A leucine on one strand of the target sits at the heart of this site, with side chains from different binder helices gathered around it. The target is a YbaK/aminoacyl-tRNA synthetase-associated domain-containing protein from Thermoprotei, and the binder is a helical miniprotein of 63 residues. Every structure and binding effect here is predicted from modelled interfaces rather than measured.

The target sequence is: MFKLLGVEEVRKFIEKYGVKAEILEFENTVETVSTASKASGYPERRILKTLIVFADEKPYVAIVRGDRKLSFKEFAKAVGARKVRLAKINEVQNIVGVKPGEVSPLLENILKLSVVLDNSVLEEKTVLVGGGSLNHLVKIDVNELIRILNPKIAKITV

The starting binder is: ESIEEKFANKVADNPDLLRVYVAYKKAGRSADLVREMARDMGADPDDVREQLEDYVEAWLLFQ

Predicted starting complex, target first:
């Protein structure tokens, strides 16, 4: 019965910031691009991946389509950095307050970070993002996501 | 594509990797996981092992 705190934090975030979004609950886990696509019926290009990365040891949020690969070279170029690396599990937990499979861009701690949105996301209208738990996704329009996160938009995938 | 970038994209598609790693480790099958990942990534198993261990560093410190 006790739900993961990440889902409740996402719900609070949506209410607090007046986010036009719908929390979706699934019987099976939906933490991977493949399982999220299968469970939701959305193509992988509309399943967004939210990653915590460090560029010259400064933390960033990278948001990219499920069907594309993050490019460290393009990311470094986009933020004016020399070196990019993936955040370790403990760093994700310390920065965002949830485990990697539970990351959502709709969490208070995300607003504290610089967010970069891959320009290919602009090709889509409605997308699914992490919902704060292994069994939740959030349905949200790309324009609304951009309004809430105010991200830098750049090419960061190949 | 560097091993670091390949690993990051593997995690990006499969953020359940920690849970999978724990299951394999409990079964004494960590080497099998590394081999599977290396095959999927087109990478040297030793490089994959290093990336995986770096990724779960805090968890490994409790062992």
């Amino acid at each position: 019965m006790f739900k993961l705190l990440g889902v409740e934090e996402v719900r609070k975030f949506i209410e607090k910031y007046g986010v036009k979004a719908e929390i979706l609950e699934f019987e099976n886990t939906v933490e991977t691009v493949s399982t999220a696509s299968k469970a939701s019926g959305y193509p992988e290009r509309r399943i967004l991946k939210t990653l915590i990365v460090f560029a010259d040891e400064k933390p960033y949020v990278a948001i990219v389509r499920g069907d594309r690969k993050l490019s460290f070279k393009e990311f470094a170029k986009a933020v004016g950095a020399r070196k990019v690396r993936l955040a370790k599990i403990n760093e994700v937990q310390n920065i965002v307050g949830v485990k990697p499979g539970e990351v959502s861009p709709l969490l208070e701690n995300i607003l504290k970070l610089s967010v970069v949105l891959d320009n290919s996301v602009l090709e889509e209208k409605t997308v699914l993002v992490g919902g704060g738990s292994l069994n939740h996704l959030v349905k949200i329009d790309v324009n609304e996501l951009i309004r809430i996160l105010n991200p830098k938009i750049a090419k960061i995938t190949v | 594509e560097s091993i670091e970038e390949k690993f990051a994209n593997k995690v990006a598609d499969n953020p359940d990797l920690l849970r999978v790693y724990v299951a394999y480790k409990k079964a004494g099958r960590s080497a099998d996981l590394v081999r599977e990942m290396a095959r999927d990534m087109g990478a040297d198993p030793d490089d994959v092992r290093e990336q995986l261990e770096d990724y779960v560093e805090a968890w490994l410190l409790f062992q």

That leucine is target L86. Binder F7, A8 and V11 reach it from helix 1, and Y55 reaches it from helix 4. Helix 1 also runs past target K49, L51 and the stretch from K69 to F72, while the following loop faces target E31. Each mutant is compared with the reference, the best design so far, which at first is the starting binder.

What verdict would you give N9S? Very unfavourable; predicted binding drops sharply. Binder N9, in helix 1, rests against target K69 and L70 and hydrogen-bonds to the L70 backbone. Serine is also polar but may be too short to do both jobs. The mutant has no reliable bound structure in which to check this.

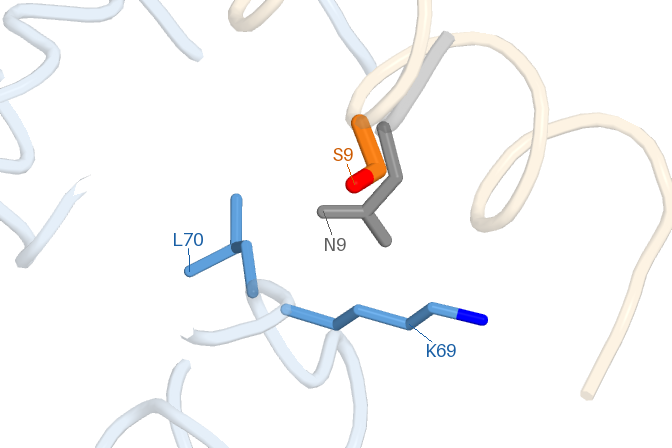
N9S is overlaid on the reference pose near target K69 and L70, with the old side chain gray, the new one orange and target residues blue. Dashes in these pictures mark polar contacts in a single prediction; the text follows the consensus of the predictions, so the two can differ.

Does N9V make the binder bind better? No, it is predicted to bind far worse, and its placement on the target is uncertain. Valine is close to asparagine in size, but its branched hydrocarbon side chain cannot hydrogen-bond to target L70, which probably contributes to the loss.

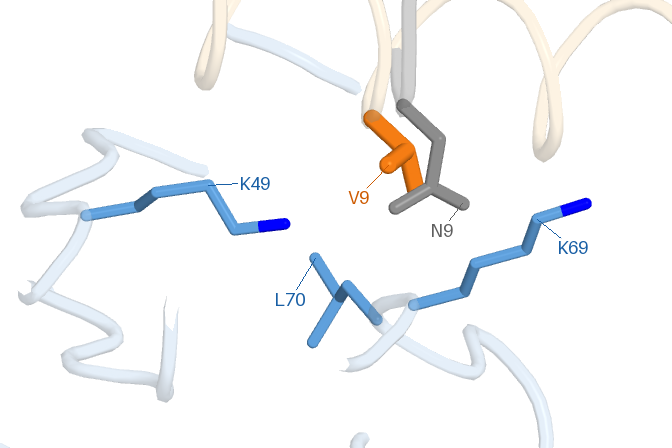
N9V is overlaid on the reference pose beside target K49, K69 and L70.

Does D16N/A58G reduce binding? No, it increases predicted binding, and this mutant becomes the reference. Binder D16, in the loop after helix 1, holds a negative charge close to target E31. Neutral N16 hydrogen-bonds to that glutamate and also touches target L134. Next door, binder P15 trades its packing contacts for a backbone hydrogen bond with target G101.

Near the binder's C-terminus, G58 gives up most of alanine's contact with target N90, while binder W59 settles against target I89. Relief of charge repulsion is a plausible reason for the gain, but the substitutions arrive together, so neither can take the credit alone.

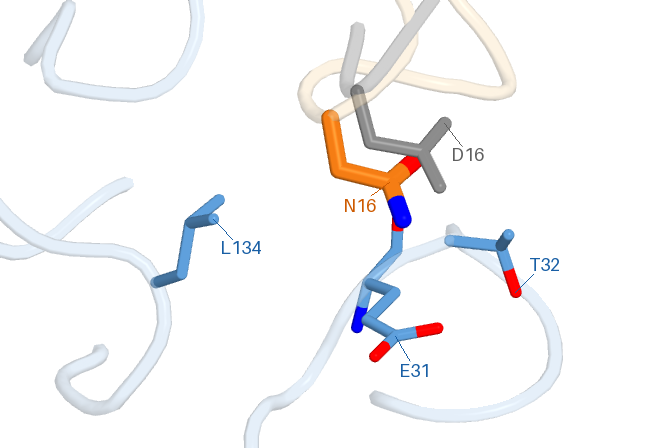
D16N is shown with target E31, T32 and L134.

Should N9Q be considered a downgrade from the new reference? Yes, a large predicted downgrade. Glutamine keeps the amide and the hydrogen bond to target L70, but no longer packs against that residue. Binder E5 also loses its hold on target S71 and F72. The extra methylene may displace helix 1, suggesting that reach matters as well as chemistry.

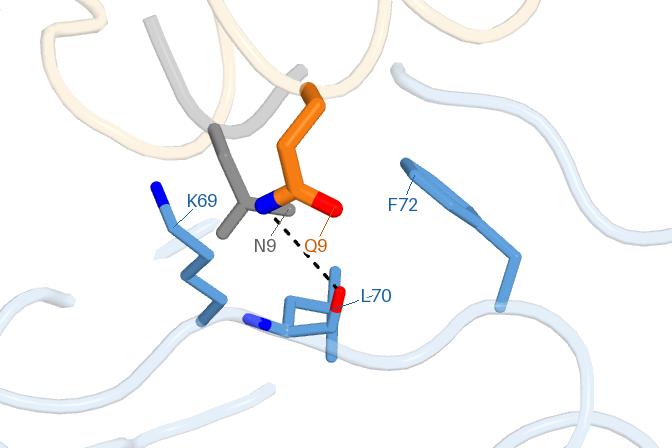
N9Q is shown with target K69, L70 and F72.

How would you judge N9D/A12Q? Strongly unfavourable; predicted binding falls, and no dependable pose emerges. Aspartate has asparagine's shape but lacks its side-chain hydrogen-bond donor. One helical turn along, glutamine needs more room than the A12 methyl that nestles against target K49 and L51. Either substitution could be responsible.

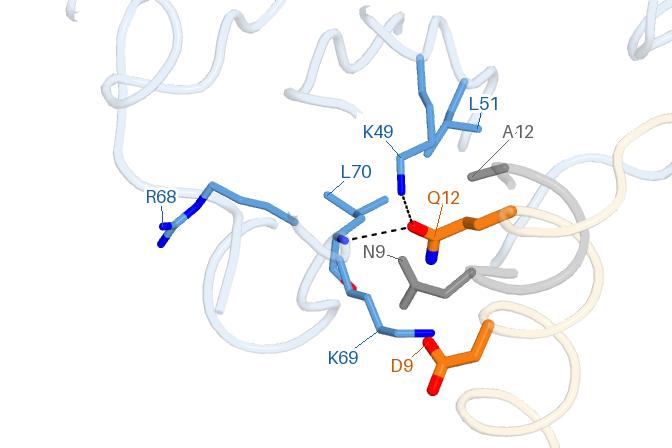
N9D and A12Q are shown with target K49, L51, R68, K69 and L70.

Does N9W/E57N improve binding? No, it is predicted to bind much worse. Tryptophan puts a bulky ring where binder N9 meets the target backbone, and E57N removes the charge behind a salt bridge from the binder's final loop to target K88. The mutant cannot be placed with confidence, and the two effects cannot be separated.

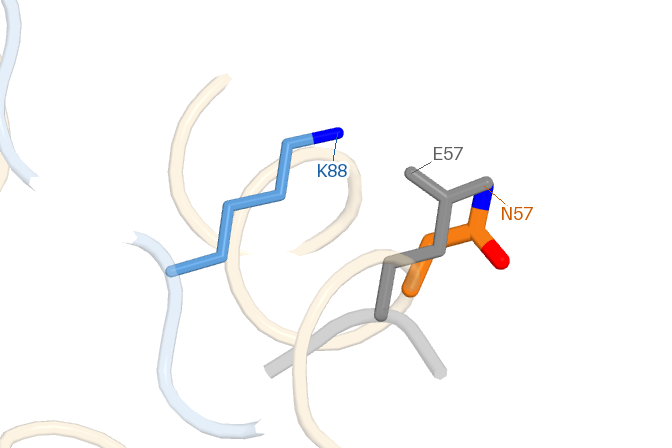
E57N is overlaid on the reference pose beside target K88.

Does N9S/A12Q weaken binding? Yes, the predicted loss is large, with no settled arrangement on the target. Both substitutions alter the face of helix 1 that meets target K49, L51, K69 and L70. Since N9S alone is already very costly in the starting binder, this pair says little about A12Q itself.

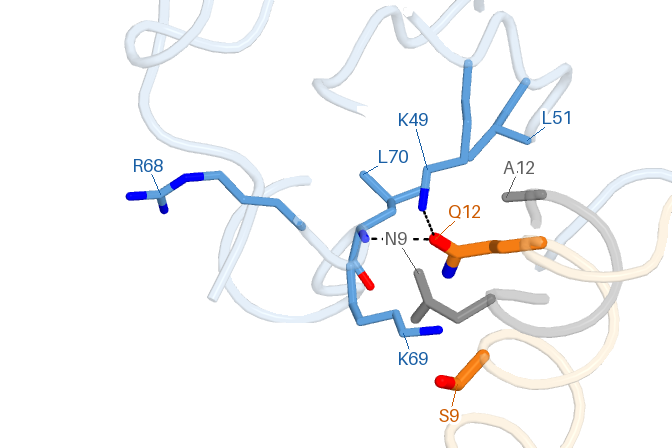
N9S and A12Q are shown with target K49, L51, R68, K69 and L70.

Is A12W/N16Y a step down from the reference? Yes, a steep one in the prediction. Tryptophan probably crowds the space that binder A12 occupies against target K49 and L51, while tyrosine replaces the amide that bonds to target E31. The modelled complex is too uncertain to show which matters more.

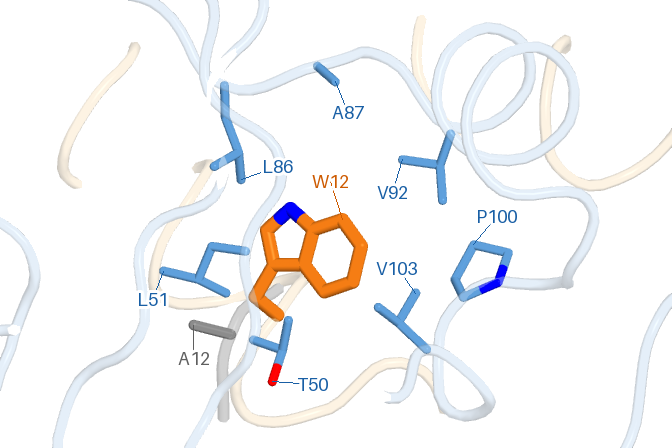
A12W is shown among target T50, L51, L86, A87, V92, P100 and V103.

What is your verdict on A12E? Very unfavourable; expected binding goes far down, and no trustworthy pose remains. A glutamate might seem a natural partner for target K49, but binder A12 also touches the hydrophobic L51. A snug, partly buried position would suit neither added bulk nor charge, a reading consistent with the glutamine and tryptophan mutants too.

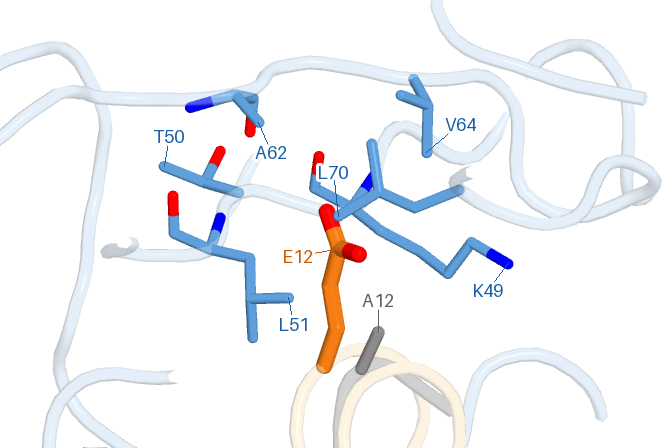
A12E is overlaid on the reference pose among target K49, T50, L51, A62, V64 and L70.

Does R49E help the binder hold the target? No, predicted binding is far worse, and the binder has no clear placement. Binder R49, in helix 4, makes no consistent contact with the target, so the contacts do not explain this result. Reversing its charge might disturb the binder's own fold or its overall electrostatics.

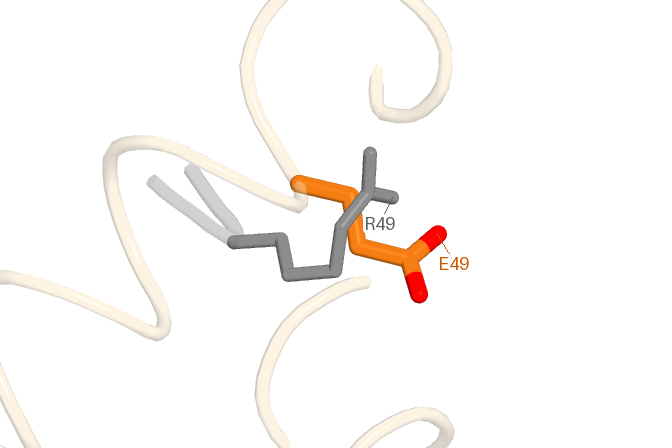
R49E is overlaid on the reference pose, with no target residue near enough to draw.

Does D13V reduce binding? Yes, it greatly reduces predicted binding. In the reference, binder D13 at the end of helix 1 forms salt bridges with target K49 and K69, and its backbone hydrogen-bonds to that of target V33. Valine offers the lysines no countercharge, a likely cause of the loss, although the mutant's own contacts are unresolved.

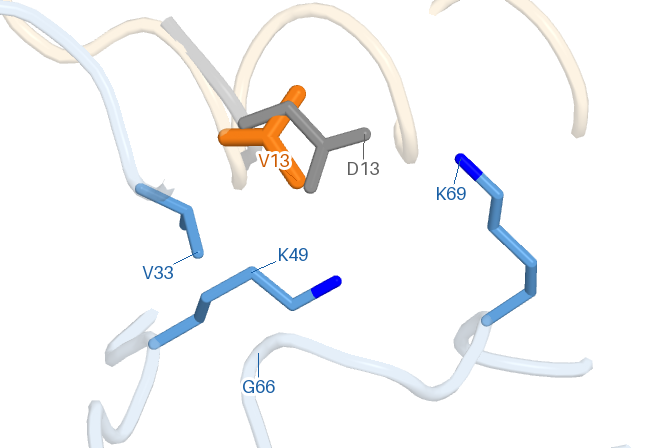
D13V is overlaid on the reference pose near target V33, K49, G66 and K69.

Should we count N9Y as a downgrade? Yes, a severe one by prediction, with no convincing bound structure. Tyrosine can donate a hydrogen bond, but its hydroxyl lies at the far end of a rigid ring. It probably cannot meet the target L70 backbone from where helix 1 sits.

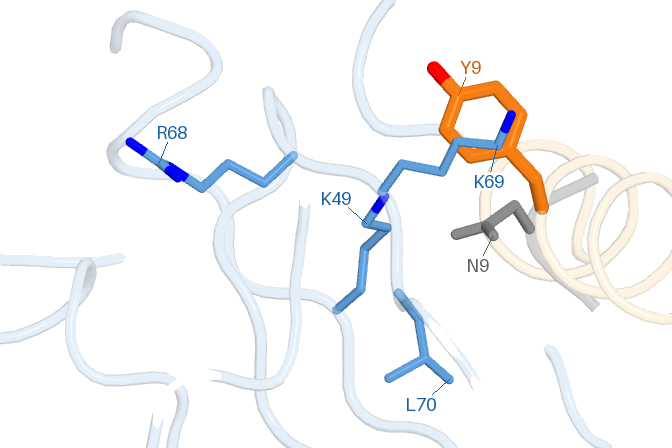
N9Y is shown with target K49, R68, K69 and L70.

How would you rate N9R? Highly unfavourable; computed binding plunges, and the pose is uncertain. Arginine is rich in hydrogen-bond donors, but it is long and brings positive charge close to target K69. Repulsion may add to the cost, though a poor fit to the L70 backbone better explains why neutral replacements also fare badly.

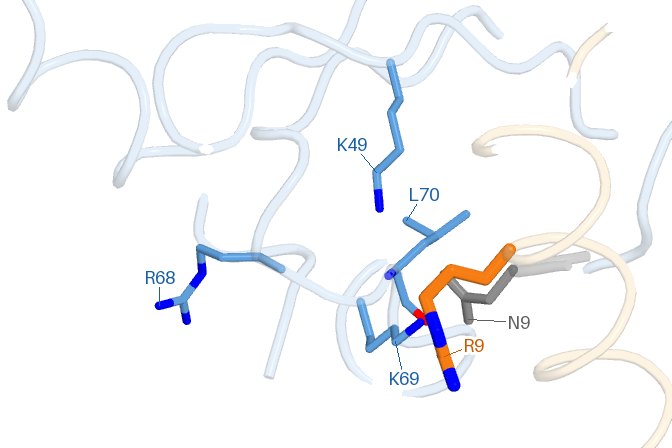
N9R is overlaid on the reference pose near target K49, R68, K69 and L70.

Does F7V/D13E give better binding? No, it is predicted to bind far worse. Binder F7 lies against target L86, whereas the smaller valine makes no lasting contact. E13 keeps the backbone hydrogen bond to target V33 but loses the salt bridges to K49 and K69, despite carrying the same charge as aspartate. Binder P15 also loses its hydrogen bond to target G101. Lost packing and a misplaced carboxylate are both plausible causes, and this pair does not distinguish them.

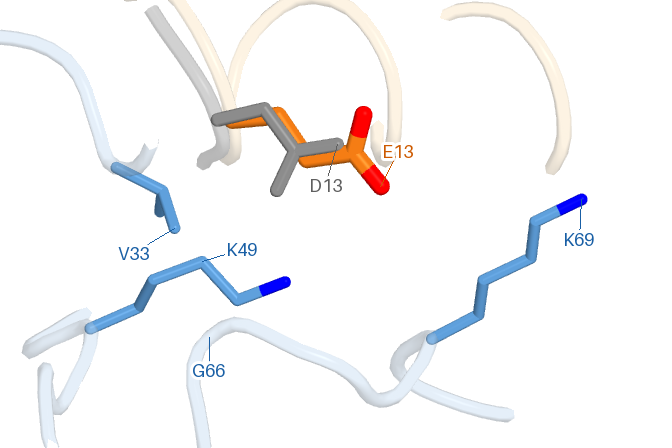
D13E is shown with target V33, K49, G66 and K69.

Does L18P weaken binding? No, predicted binding increases, and L18P joins D16N/A58G in the reference. Binder L18, near the start of helix 2, touches target I89. Proline keeps that contact and adds target P100. Its neighbour, binder R19, leaves target L134 and gains a hydrogen bond to the P100 backbone and a salt bridge with E102. Binder Y55 picks up target A87, although V56 loses I89.

Proline usually disrupts the middle of a helix but is often comfortable in the first turn. Here its rigid ring may set the backbone in a shape that presents R19 well.

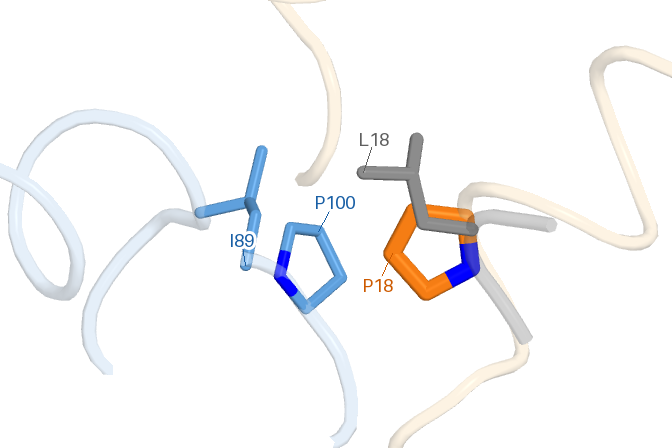
L18P is shown with target I89 and P100.

Would you call Y55M a downgrade from this reference? Yes, predicted binding is worse, so the tyrosine stays. Binder Y55, in helix 4, lies along target L86, A87, K88 and I89. Methionine preserves the backbone hydrogen bond and packing with I89 but loses the rest. A slim, flexible chain apparently cannot cover the surface that the aromatic ring does.

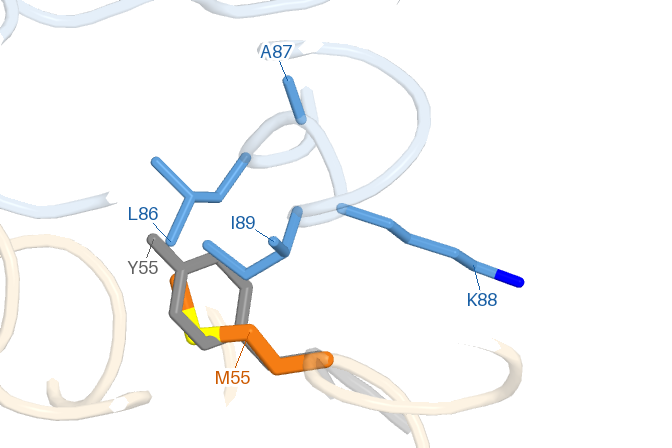
Y55M is shown with target L86, A87, K88 and I89.

The best design overall is D16N/L18P/A58G. It is predicted to bind far better than the starting binder, and its interface is modelled with confidence.

Its sequence is: ESIEEKFANKVADNPNLPRVYVAYKKAGRSADLVREMARDMGADPDDVREQLEDYVEGWLLFQ

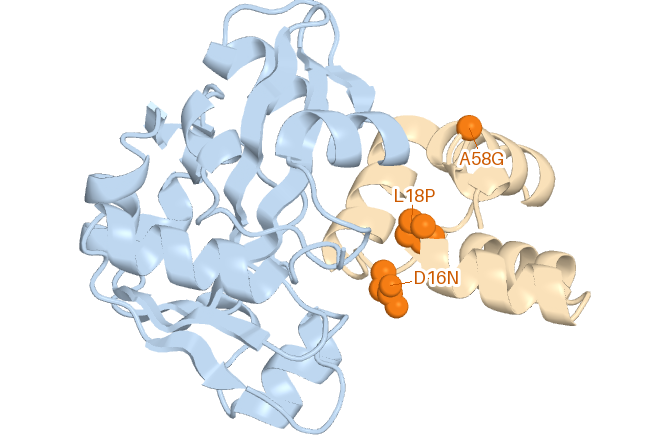
The whole final complex is shown with the target pale blue, the binder pale orange and the side chains that differ from the start as orange spheres.

What, then, does this target want from a binder? Along helix 1, the predictions favour compact side chains with a precise reach: asparagine at binder position 9 for the target L70 backbone, alanine at 12 against target K49 and L51, and aspartate at 13 for K49. Around target L86 and I89 they favour broad hydrophobic cover, with tyrosine at binder position 55. Binder F7, A8 and V11 add to that cover, although none is tested alone.

In the loop after helix 1 and at the start of helix 2, the favoured design offers a neutral amide at position 16 to target E31, proline at 18 to target I89 and P100, and arginine at 19 to target E102. The support for N16 is shared with G58. Toward the binder's C-terminus, D54 and E57 pair with target K88, and W59 rests on target I89 and P100.

The predictions argue against replacing binder N9, even with a close relative, against adding bulk or charge at position 12, and against removing the acid at 13 or the ring at 55. They also disfavour glutamate at binder position 49, a reminder that a residue can matter without touching the target.